The surface covered by this nanobody lay where the helices of its target met a set of strands. The helices presented several aromatic side chains, the strands offered both side chains and exposed backbone, and charged residues were scattered around them. The target was a NIPSNAP domain-containing protein from Chloroflexota, and the sequence may represent just one domain of it.

Target sequence: MIVERLVFTAKFGQGDTVVTAFKEWQERFNARFGLSARLLVDVTGPMFTVVVENEYRDMAHMAEVGARERAFFAEPEFQQWFARWSNAVEQGARELYEVVA

Starting nanobody: QVQLVESGGGLVQAGGSLRLSCAASGRTSIIQATGWFRQAPGKEREFVAAIAKRSGSTYYADSVKGRFTISRDNAKNTVYLQMNSLKPEDTAVYYCAAEKIDLGYLDSEGLYHYWGQGTQVTVSS

The two are predicted to dock like this:
């Protein structure tokens, strides 16, 4: 089991913009990829943190989904969605974890 | 924000080598990945190579794998593209790009936020 965590630092006061965008992603796009994300925000720690967690069976499953996502990245629908929130983010990165217990 | 300046382009004979540099300035701490893209006349811009900040992992287009090497000097905020065994089909304007949001798709130009103005590489036969 692989856990993917997309960890974003939103610009001051822009956390809701990022959360709203990923709720939309869940509703419109995740069925296409067979994913169900968990959305987390900070309670303590760095303010304006948004985390999107996905689970994959293994690295091969993640690679298969990734290939389908790459094809979608060229589509206007994705670019429009990405443009709505990416400017509200200071930075973000993907973290991968293996479930060991 | 972030400014990127490419250097090291020029004219070279086939089989030769060039080293491109991408110097970053401004708020460089937000950069999560740096990539190189190229555009030949009349063609769409294509991915060449990228390096991720956190993992240090490198990625290459199939057409350059084994000939090009991407590397990073953190002290200088500079990313390099060492281009060996150059071919006429490598002739293009080479662009440096930086990503503040690393989603793990470093070959997708639409995810890059900052772009340099490009440097010309010409490989003569």
């Amino acid at each position: 089991m692989i856990v993917e965590r997309l960890v974003f630092t939103a610009k001051f006061g822009q956390g809701d913009t990022v959360v709203t965008a990923f709720k939309e992603w869940q509703e419109r796009f995740n069925a296409r990829f067979g994913l169900s994300a968990r959305l987390l925000v900070d309670v303590t720690g760095p303010m304006f943190t948004v985390v999107v967690e996905n689970e994959y069976r293994d690295m091969a499953h993640m690679a298969e989904v990734g290939a389908r996502e790459r094809a979608f990245f060229a589509e206007p629908e994705f670019q429009q969605w990405f443009a709505r929130w990416s400017n509200a983010v200071e930075q973000g990165a993907r973290e991968l974890y293996e479930v060991v217990a | 924000q972030v400014q990127l300046v490419e250097s090291g382009g020029g004219l070279v004979q086939a089989g030769g080598s060039l080293r491109l540099s991408c110097a970053a300035s401004g708020r460089t701490s937000i950069i999560q990945a740096t990539g190189w893209f190229r555009q030949a006349p009349g063609k769409e811009r294509e991915f060449v190579a990228a390096i991720a900040k956190r993992s240090g992992s490198t990625y290459y287009a199939d057409s350059v794998k084994g000939r090009f090497t991407i590397s990073r000097d953190n002290a200088k905020n500079t990313v390099y593209l060492q281009m060996n065994s150059l071919k006429p089909e490598d002739t293009a304007v080479y662009y440096c790009a930086a990503e503040k949001i690393d989603l793990g798709y470093l070959d997708s130009e639409g995810l890059y936020h900052y772009w340099g103005q490009g440097t010309q590489v010409t490989v003569s036969s």

All structures and changes in binding described here were predicted by computation, and none was observed in an experiment. Residues are numbered sequentially along each chain, without an antibody numbering scheme.

At the start, the binder's CDR3 supplied most of the contacts. Its residues 100 to 103 ran beside a target strand, and its Y105, D107, L111 and H113 faced the helices. From CDR1, R27 and Q32 met target E90 and Q91, while R54 of CDR2 reached target A93 and E95. Each step introduced mutations into the incumbent, the best design up to that point, and was judged against it.

The first step, I30→L in CDR1, gave a poorer predicted binder. Both isomers only grazed target E90 and Q91, so the local contacts offered little explanation. The differences lay in CDR3, where I101 gained a contact with target G92, but K100 lost a hydrogen bond to the backbone of target S86 and D102 lost contact with target A93. Moving the branch in the side chain may have shifted the neighbouring loop. Isoleucine was retained.

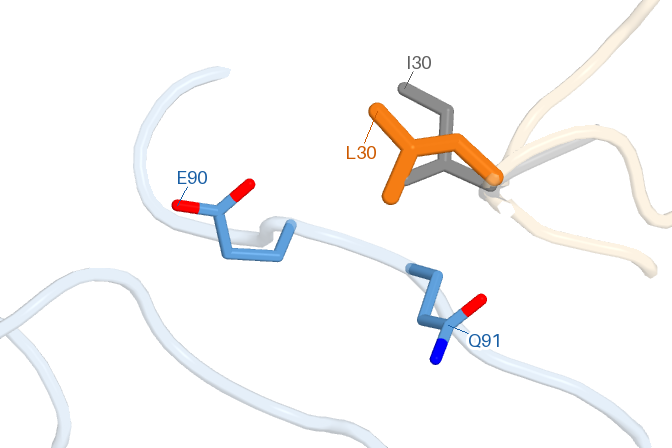
I30→L beside target E90 and Q91, with the old side chain in gray, the new one in orange and target residues in blue. Each close-up shows one of several predicted models, with close polar atoms joined by dashes; the discussion ignores those that don't recur across predictions.

S29→Y, one position earlier in CDR1, was predicted to be about neutral. Serine had been at the very margin of target Q91, and the much larger tyrosine came no more into play. The ring apparently found no surface to cover, and the incumbent stood.

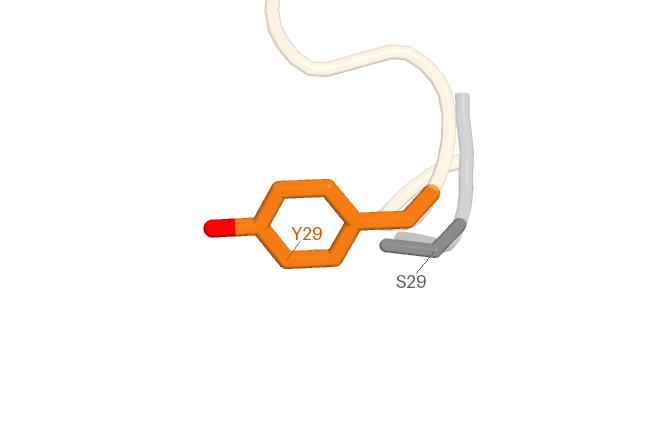
S29→Y, with no target residue near enough to be drawn.

The CDR3 pair G104→F + H113→Y was predicted to destabilize the complex severely. G104 had lain lightly against target R70 and R94, and H113 had rested on target F82. The variant could not be placed on the target with confidence, so its new contacts were unknown. A ring in place of glycine might have crowded the interface, but this step could not separate the two mutations. Both were discarded.

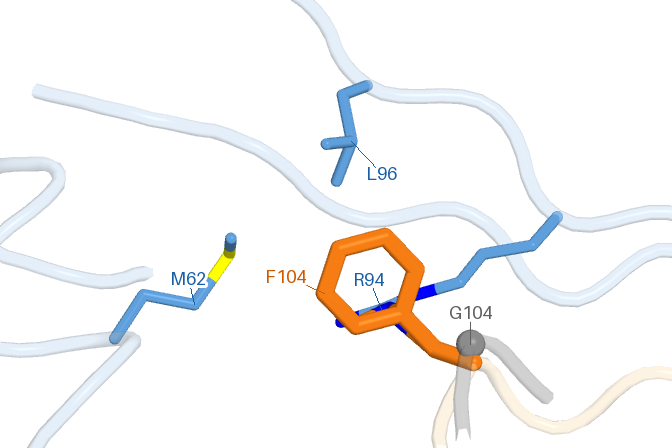
G104→F with target M62, R94 and L96.

G104→L alone was predicted to bind far worse and was also dropped. Again no reliable complex emerged, showing that a substitution here could suffice for a large predicted loss. Glycine takes up almost no room and allows backbone angles that other residues resist. Either property could have mattered between the binder's L103 and Y105, both of which pressed against the target.

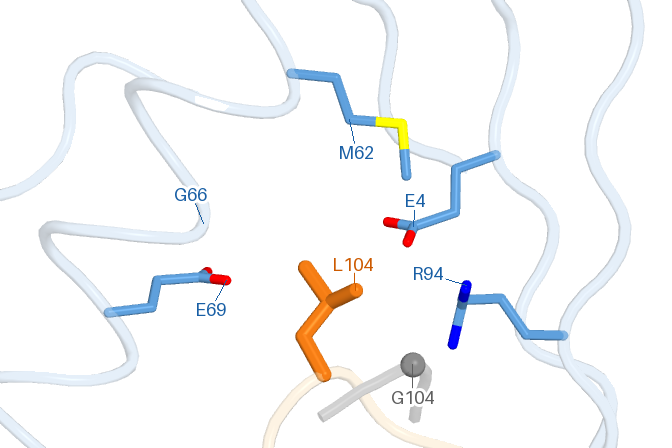
G104→L among target E4, M62, G66, E69 and R94.

Replacing two CDR3 aspartates, D102→S + D107→S, was predicted to be deleterious. D102 had formed backbone-to-backbone hydrogen bonds with target G92 and R94 and had touched A93, whereas serine kept only the bond to G92. At 107, the salt bridge to target R70 disappeared, and the short, uncharged serine found no lasting partner. New contacts from binder Q32 to target G92, and from I101 and L103 to target F82, apparently did not compensate. Either loss could have been responsible, and the aspartates stayed.

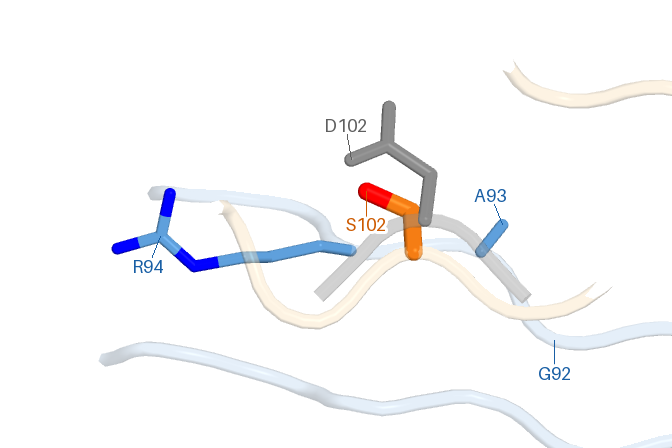
D102→S alongside target G92, A93 and R94.

With L111→P, further along CDR3, the design became a poorer predicted binder and was set aside. Leucine had nestled against three target phenylalanines, F73, F78 and F82, while proline made no persistent contact. The rest of the interface also adjusted: binder L103 reached target F82, and D102 traded its contact with A93 for one with R94 while losing its backbone bond to R94. The aromatic cluster seemed to need a nonpolar side chain with some reach.

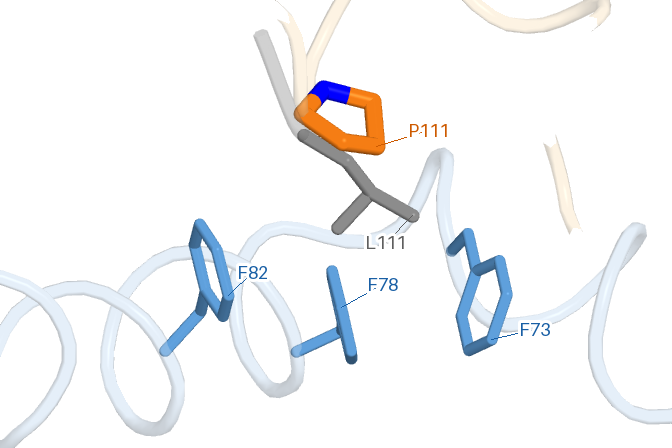
L111→P facing target F73, F78 and F82.

L111→V was predicted to bind much worse, and leucine again remained. No dependable binding mode was found. Valine is hydrophobic, but it is shorter than leucine and branches next to the backbone, so it too may have fallen short of the phenylalanines. The contacts did not reveal why it fared worse than proline.

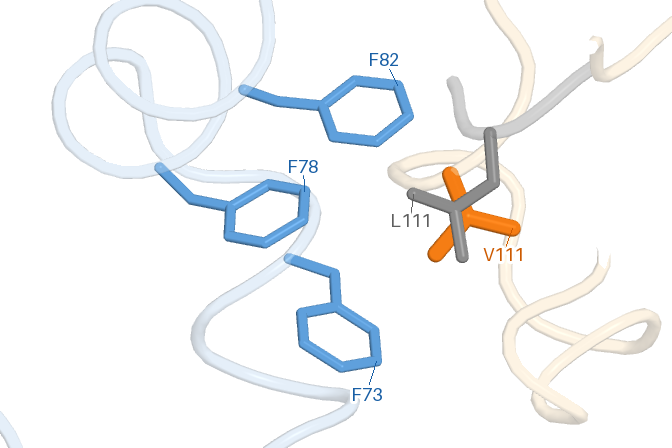
L111→V with target F73, F78 and F82.

R27→Y + K100→V, spanning CDR1 and CDR3, was predicted to be strongly deleterious and was rejected. R27 had formed a salt bridge with target E90. K100 had hydrogen-bonded to the backbone of target S86 and V89, and its own backbone had paired with G92. Although valine removed a positive charge from the vicinity of target K11, it could offer no side-chain hydrogen bonds, and tyrosine could not replace the salt bridge. With the variant's position uncertain, neither mutation could be singled out.

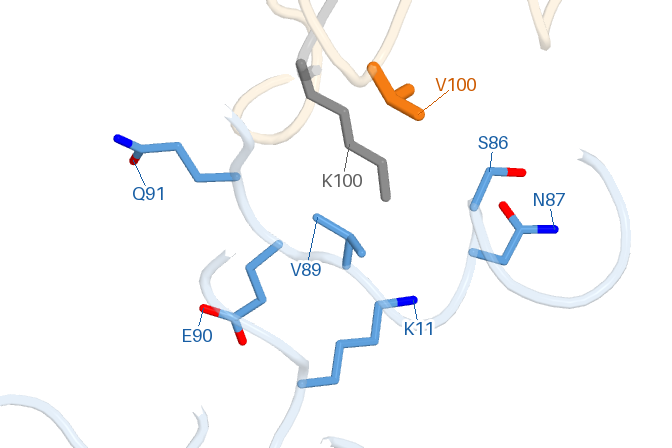
K100→V near target K11, S86, V89 and E90.

The combination I30→T + L103→D yielded a far poorer predicted binder and was not kept. I30 had been peripheral, but L103 in CDR3 had lain against L6 and F8 on a target strand. Burying a carboxylate among nonpolar groups costs hydration, which makes aspartate a plausible culprit. However, the variant had no trustworthy placement, and position 30 had already proved sensitive on its own.

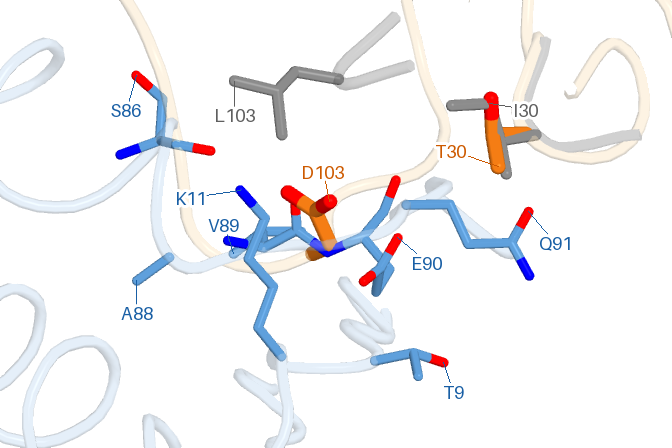
I30→T + L103→D overlaid on the incumbent's pose, with target residues including K11, S86, V89, E90 and Q91.

L103→F was predicted to leave binding roughly unchanged. Phenylalanine kept the contacts with target L6 and F8, extended to F82 and W85, and formed a hydrogen bond with R94 involving backbone atoms. Next to it, binder I101 exchanged a contact with target S86 for one with G92. The pocket thus appeared to accept a larger nonpolar group without rewarding it, and the incumbent kept its leucine.

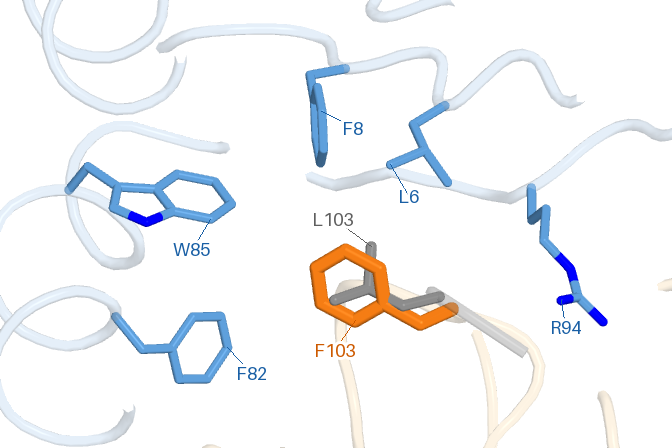
L103→F among target L6, F8, F82, W85 and R94.

D102→E + S108→F, both in CDR3, was predicted to stabilize the complex. Serine 108 had scarcely reached target R70 and F73, whereas phenylalanine settled against F73, adding an aromatic partner for the helical face. Glutamate 102 kept the backbone pairing with target G92, gave up the backbone bond to R94 and the contact with A93, and lay against R94 instead. Binder Q32 gained contacts with G92 and A93, and I101 with G92. Covering F73 was an attractive explanation, though neither mutation was tested alone. The pair became part of the new incumbent.

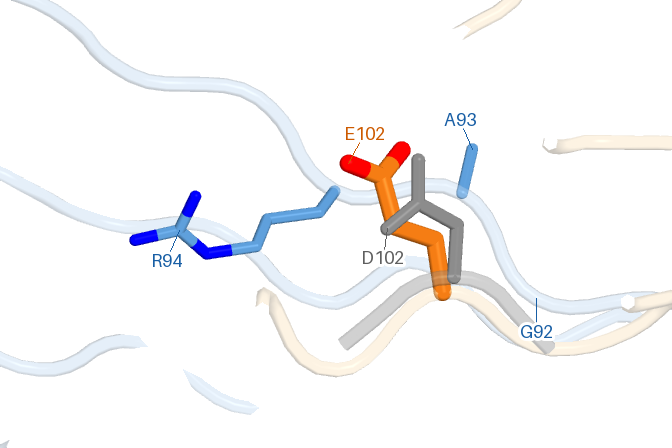
D102→E next to target G92, A93 and R94.

On this background, G104→Q was predicted to destabilize the complex greatly. The glycine had made only glancing contact with target R94, yet its replacement left no credible model of the complex. A flexible polar side chain had now failed alongside the nonpolar ones, suggesting that the constraint was space or backbone geometry more than polarity. Glycine was preserved.

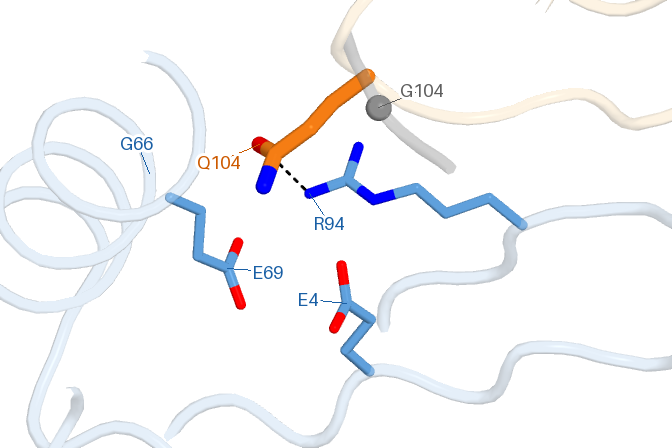
G104→Q surrounded by target E4, G66, E69 and R94.

L103→V + Y105→L was predicted to bind far worse than the incumbent, which was therefore retained. L103 had by then been touching target F8 and F82. Y105 had stretched along a target helix over G66, E69, R70 and F73, with a hydrogen bond to E69. The variant's contacts could not be established, but both replacements were smaller, and leucine lacked the tyrosine hydroxyl. Two neighbouring anchors may have been weakened at once.

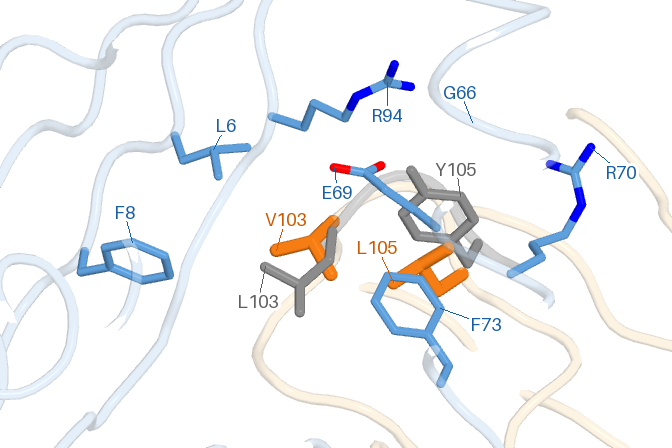
L103→V + Y105→L with target L6, F8, G66, E69, R70, F73 and R94.

R54→G + H113→Y produced a much poorer predicted binder. In CDR2, glycine lost both the arginine's salt bridge to target E95 and its contact with A93. Tyrosine 113 left target F82, where histidine had rested, to touch and hydrogen-bond with N87, and binder I101 lost contact with G92. The new hydrogen bond apparently could not offset these losses, although the share due to each mutation was unresolved. Neither was carried forward.

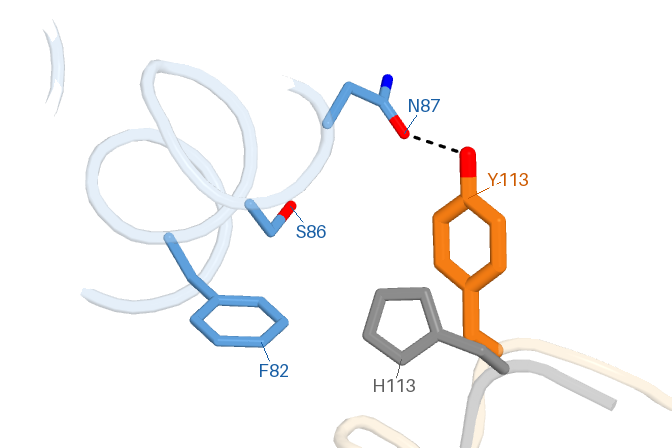
H113→Y near target F82, S86 and N87.

Q32→A + L103→S was predicted to be highly deleterious and was likewise abandoned. Q32 had hydrogen-bonded to target Q91 and covered G92 and A93, and L103 had supplied nonpolar bulk beside F8 and F82. No convincing arrangement of the two proteins was obtained. Alanine would lack the amide and serine would probably leave the hydrophobic site underfilled, so either could have contributed.

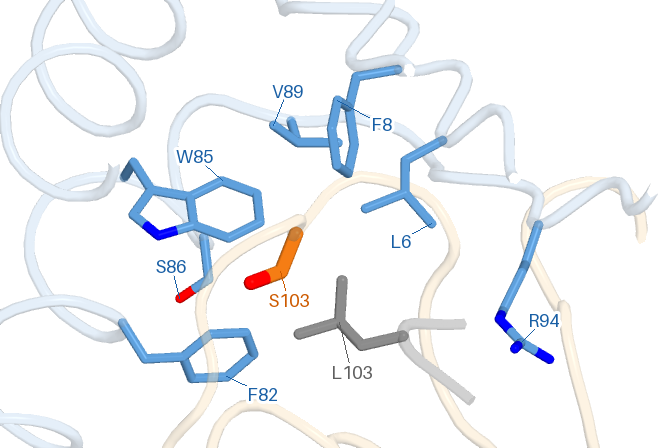
L103→S superimposed on the incumbent's pose, with target residues including L6, F8, F82 and W85.

D107→E + G110→Y in CDR3 was predicted to bind better. The longer glutamate maintained the salt bridge to target R70 and also lay against that residue. Glycine 110 had only brushed target F82, but tyrosine met F73, Q79 and F82 and hydrogen-bonded to the backbone of F73. Binder I101 also gained contact with F82, and Y105 a bond to the backbone of G66. In exchange, K100 lost its bond to S86, I101 its contact with G92, and L111 its contact with F78. Tyrosine seemed well suited to an aromatic patch with a backbone partner nearby, but the credit belonged to the pair, and both entered the incumbent.

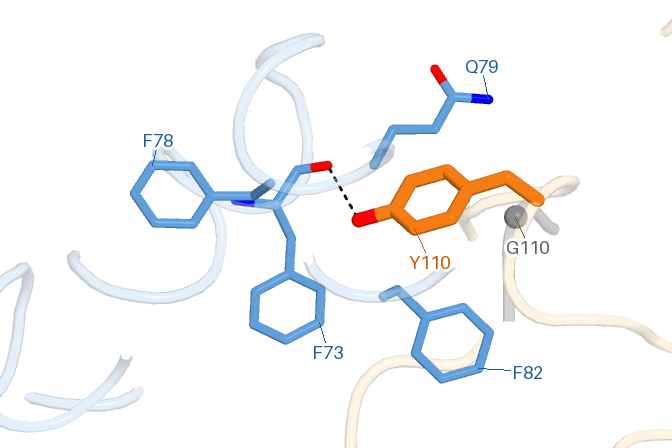
G110→Y against target F73, F78, Q79 and F82.

K100→M + Y110→T was predicted to destabilize the complex markedly, and the incumbent was unchanged. Methionine resembles lysine in length, but lacks the amino group that had probably bonded to the backbone of target V89. Threonine was too small to be likely to span F73, Q79 and F82 as tyrosine had. These remained inferences about a joint effect, since the variant's binding mode was unresolved.

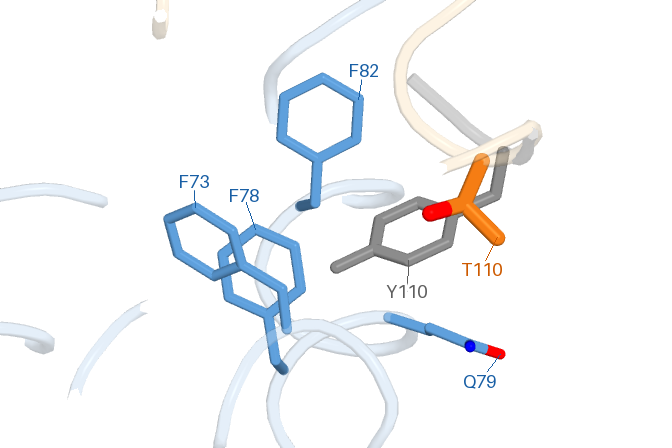
Y110→T with target F73, F78, Q79 and F82.

E99→M, near the start of CDR3, was predicted to be beneficial and was adopted into the incumbent. Neither glutamate nor methionine made sustained contact with the target, so the interface contacts did not explain the gain. Replacing a charge with a nonpolar side chain may have helped support the loop from within the binder.

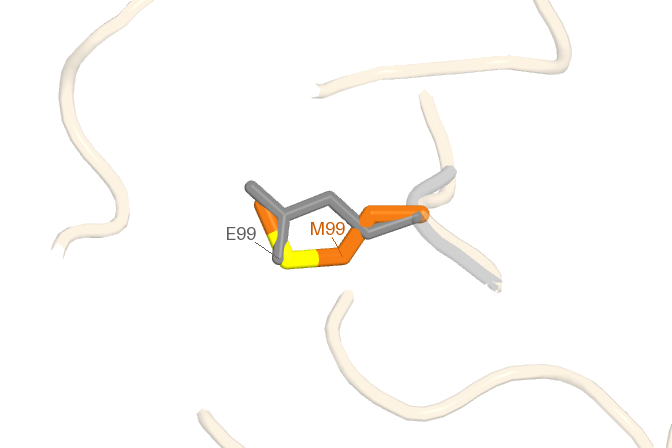
E99→M, with no target residue within drawing range.

Y105→S + L111→I gave a far poorer predicted binder and was rejected. Serine removed the ring that had covered target G66, E69, R70 and F73, and was probably too short to reproduce the hydrogen bonds to E69 and the G66 backbone. Isoleucine moved the branch point of a side chain that had touched F82, recalling the earlier valine. The model could not position this variant reliably, and both mutations were plausible causes.

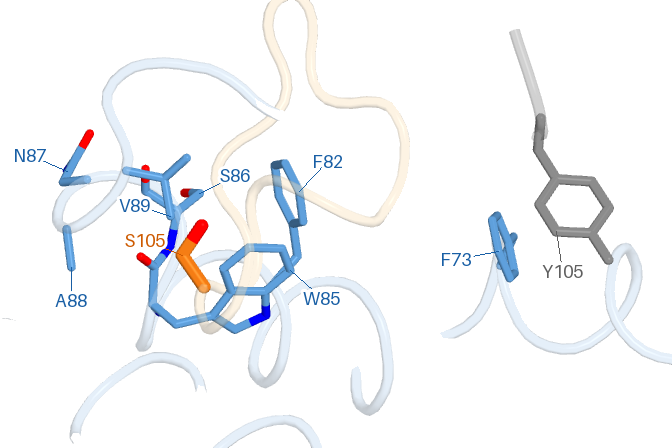
Y105→S in the variant overlaid on the incumbent's pose, with target residues including F73, F82, W85 and S86.

The best design overall carried E99→M + D102→E + D107→E + S108→F + G110→Y, all in CDR3. It was predicted to bind far better than the starting nanobody, and its interface was modelled with confidence.

Final nanobody: QVQLVESGGGLVQAGGSLRLSCAASGRTSIIQATGWFRQAPGKEREFVAAIAKRSGSTYYADSVKGRFTISRDNAKNTVYLQMNSLKPEDTAVYYCAAMKIELGYLEFEYLYHYWGQGTQVTVSS

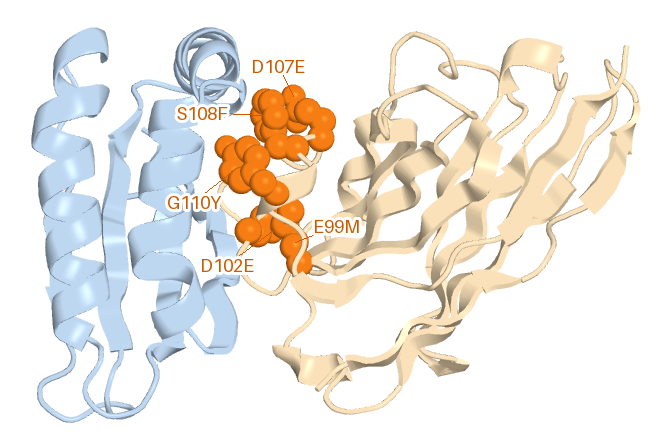
The whole final complex, with the target in pale blue, the binder in pale orange and the side chains that differ from the start as orange spheres.

For this target, the predictions favored broad nonpolar coverage of the aromatic surface formed by F8, F73, F78, F82 and W85. Binder I101, L103, F108, Y110 and L111 provided it, with leucine or phenylalanine acceptable at 103 and leucine preferred at 111. The tyrosines at 105 and 110 combined ring contacts with hydrogen bonds to the helices. Around this core, the favored design paired the backbone of K100 and E102 with target G92, bonded K100 to the V89 backbone and Q32 to target Q91, and matched charges through binder R27 with E90, R54 with E95 and E107 with R70. Away from the target, methionine was preferred to glutamate at 99.

The clearest things to avoid, according to the predictions, were a side chain in place of G104, proline or valine at 111, and leucine in place of I30. Smaller or polar residues at 103, smaller ones at 105 or 110, removal of the salt bridges, and replacement of Q32, K100 or H113 were also disfavored, though only ever in combination with another mutation.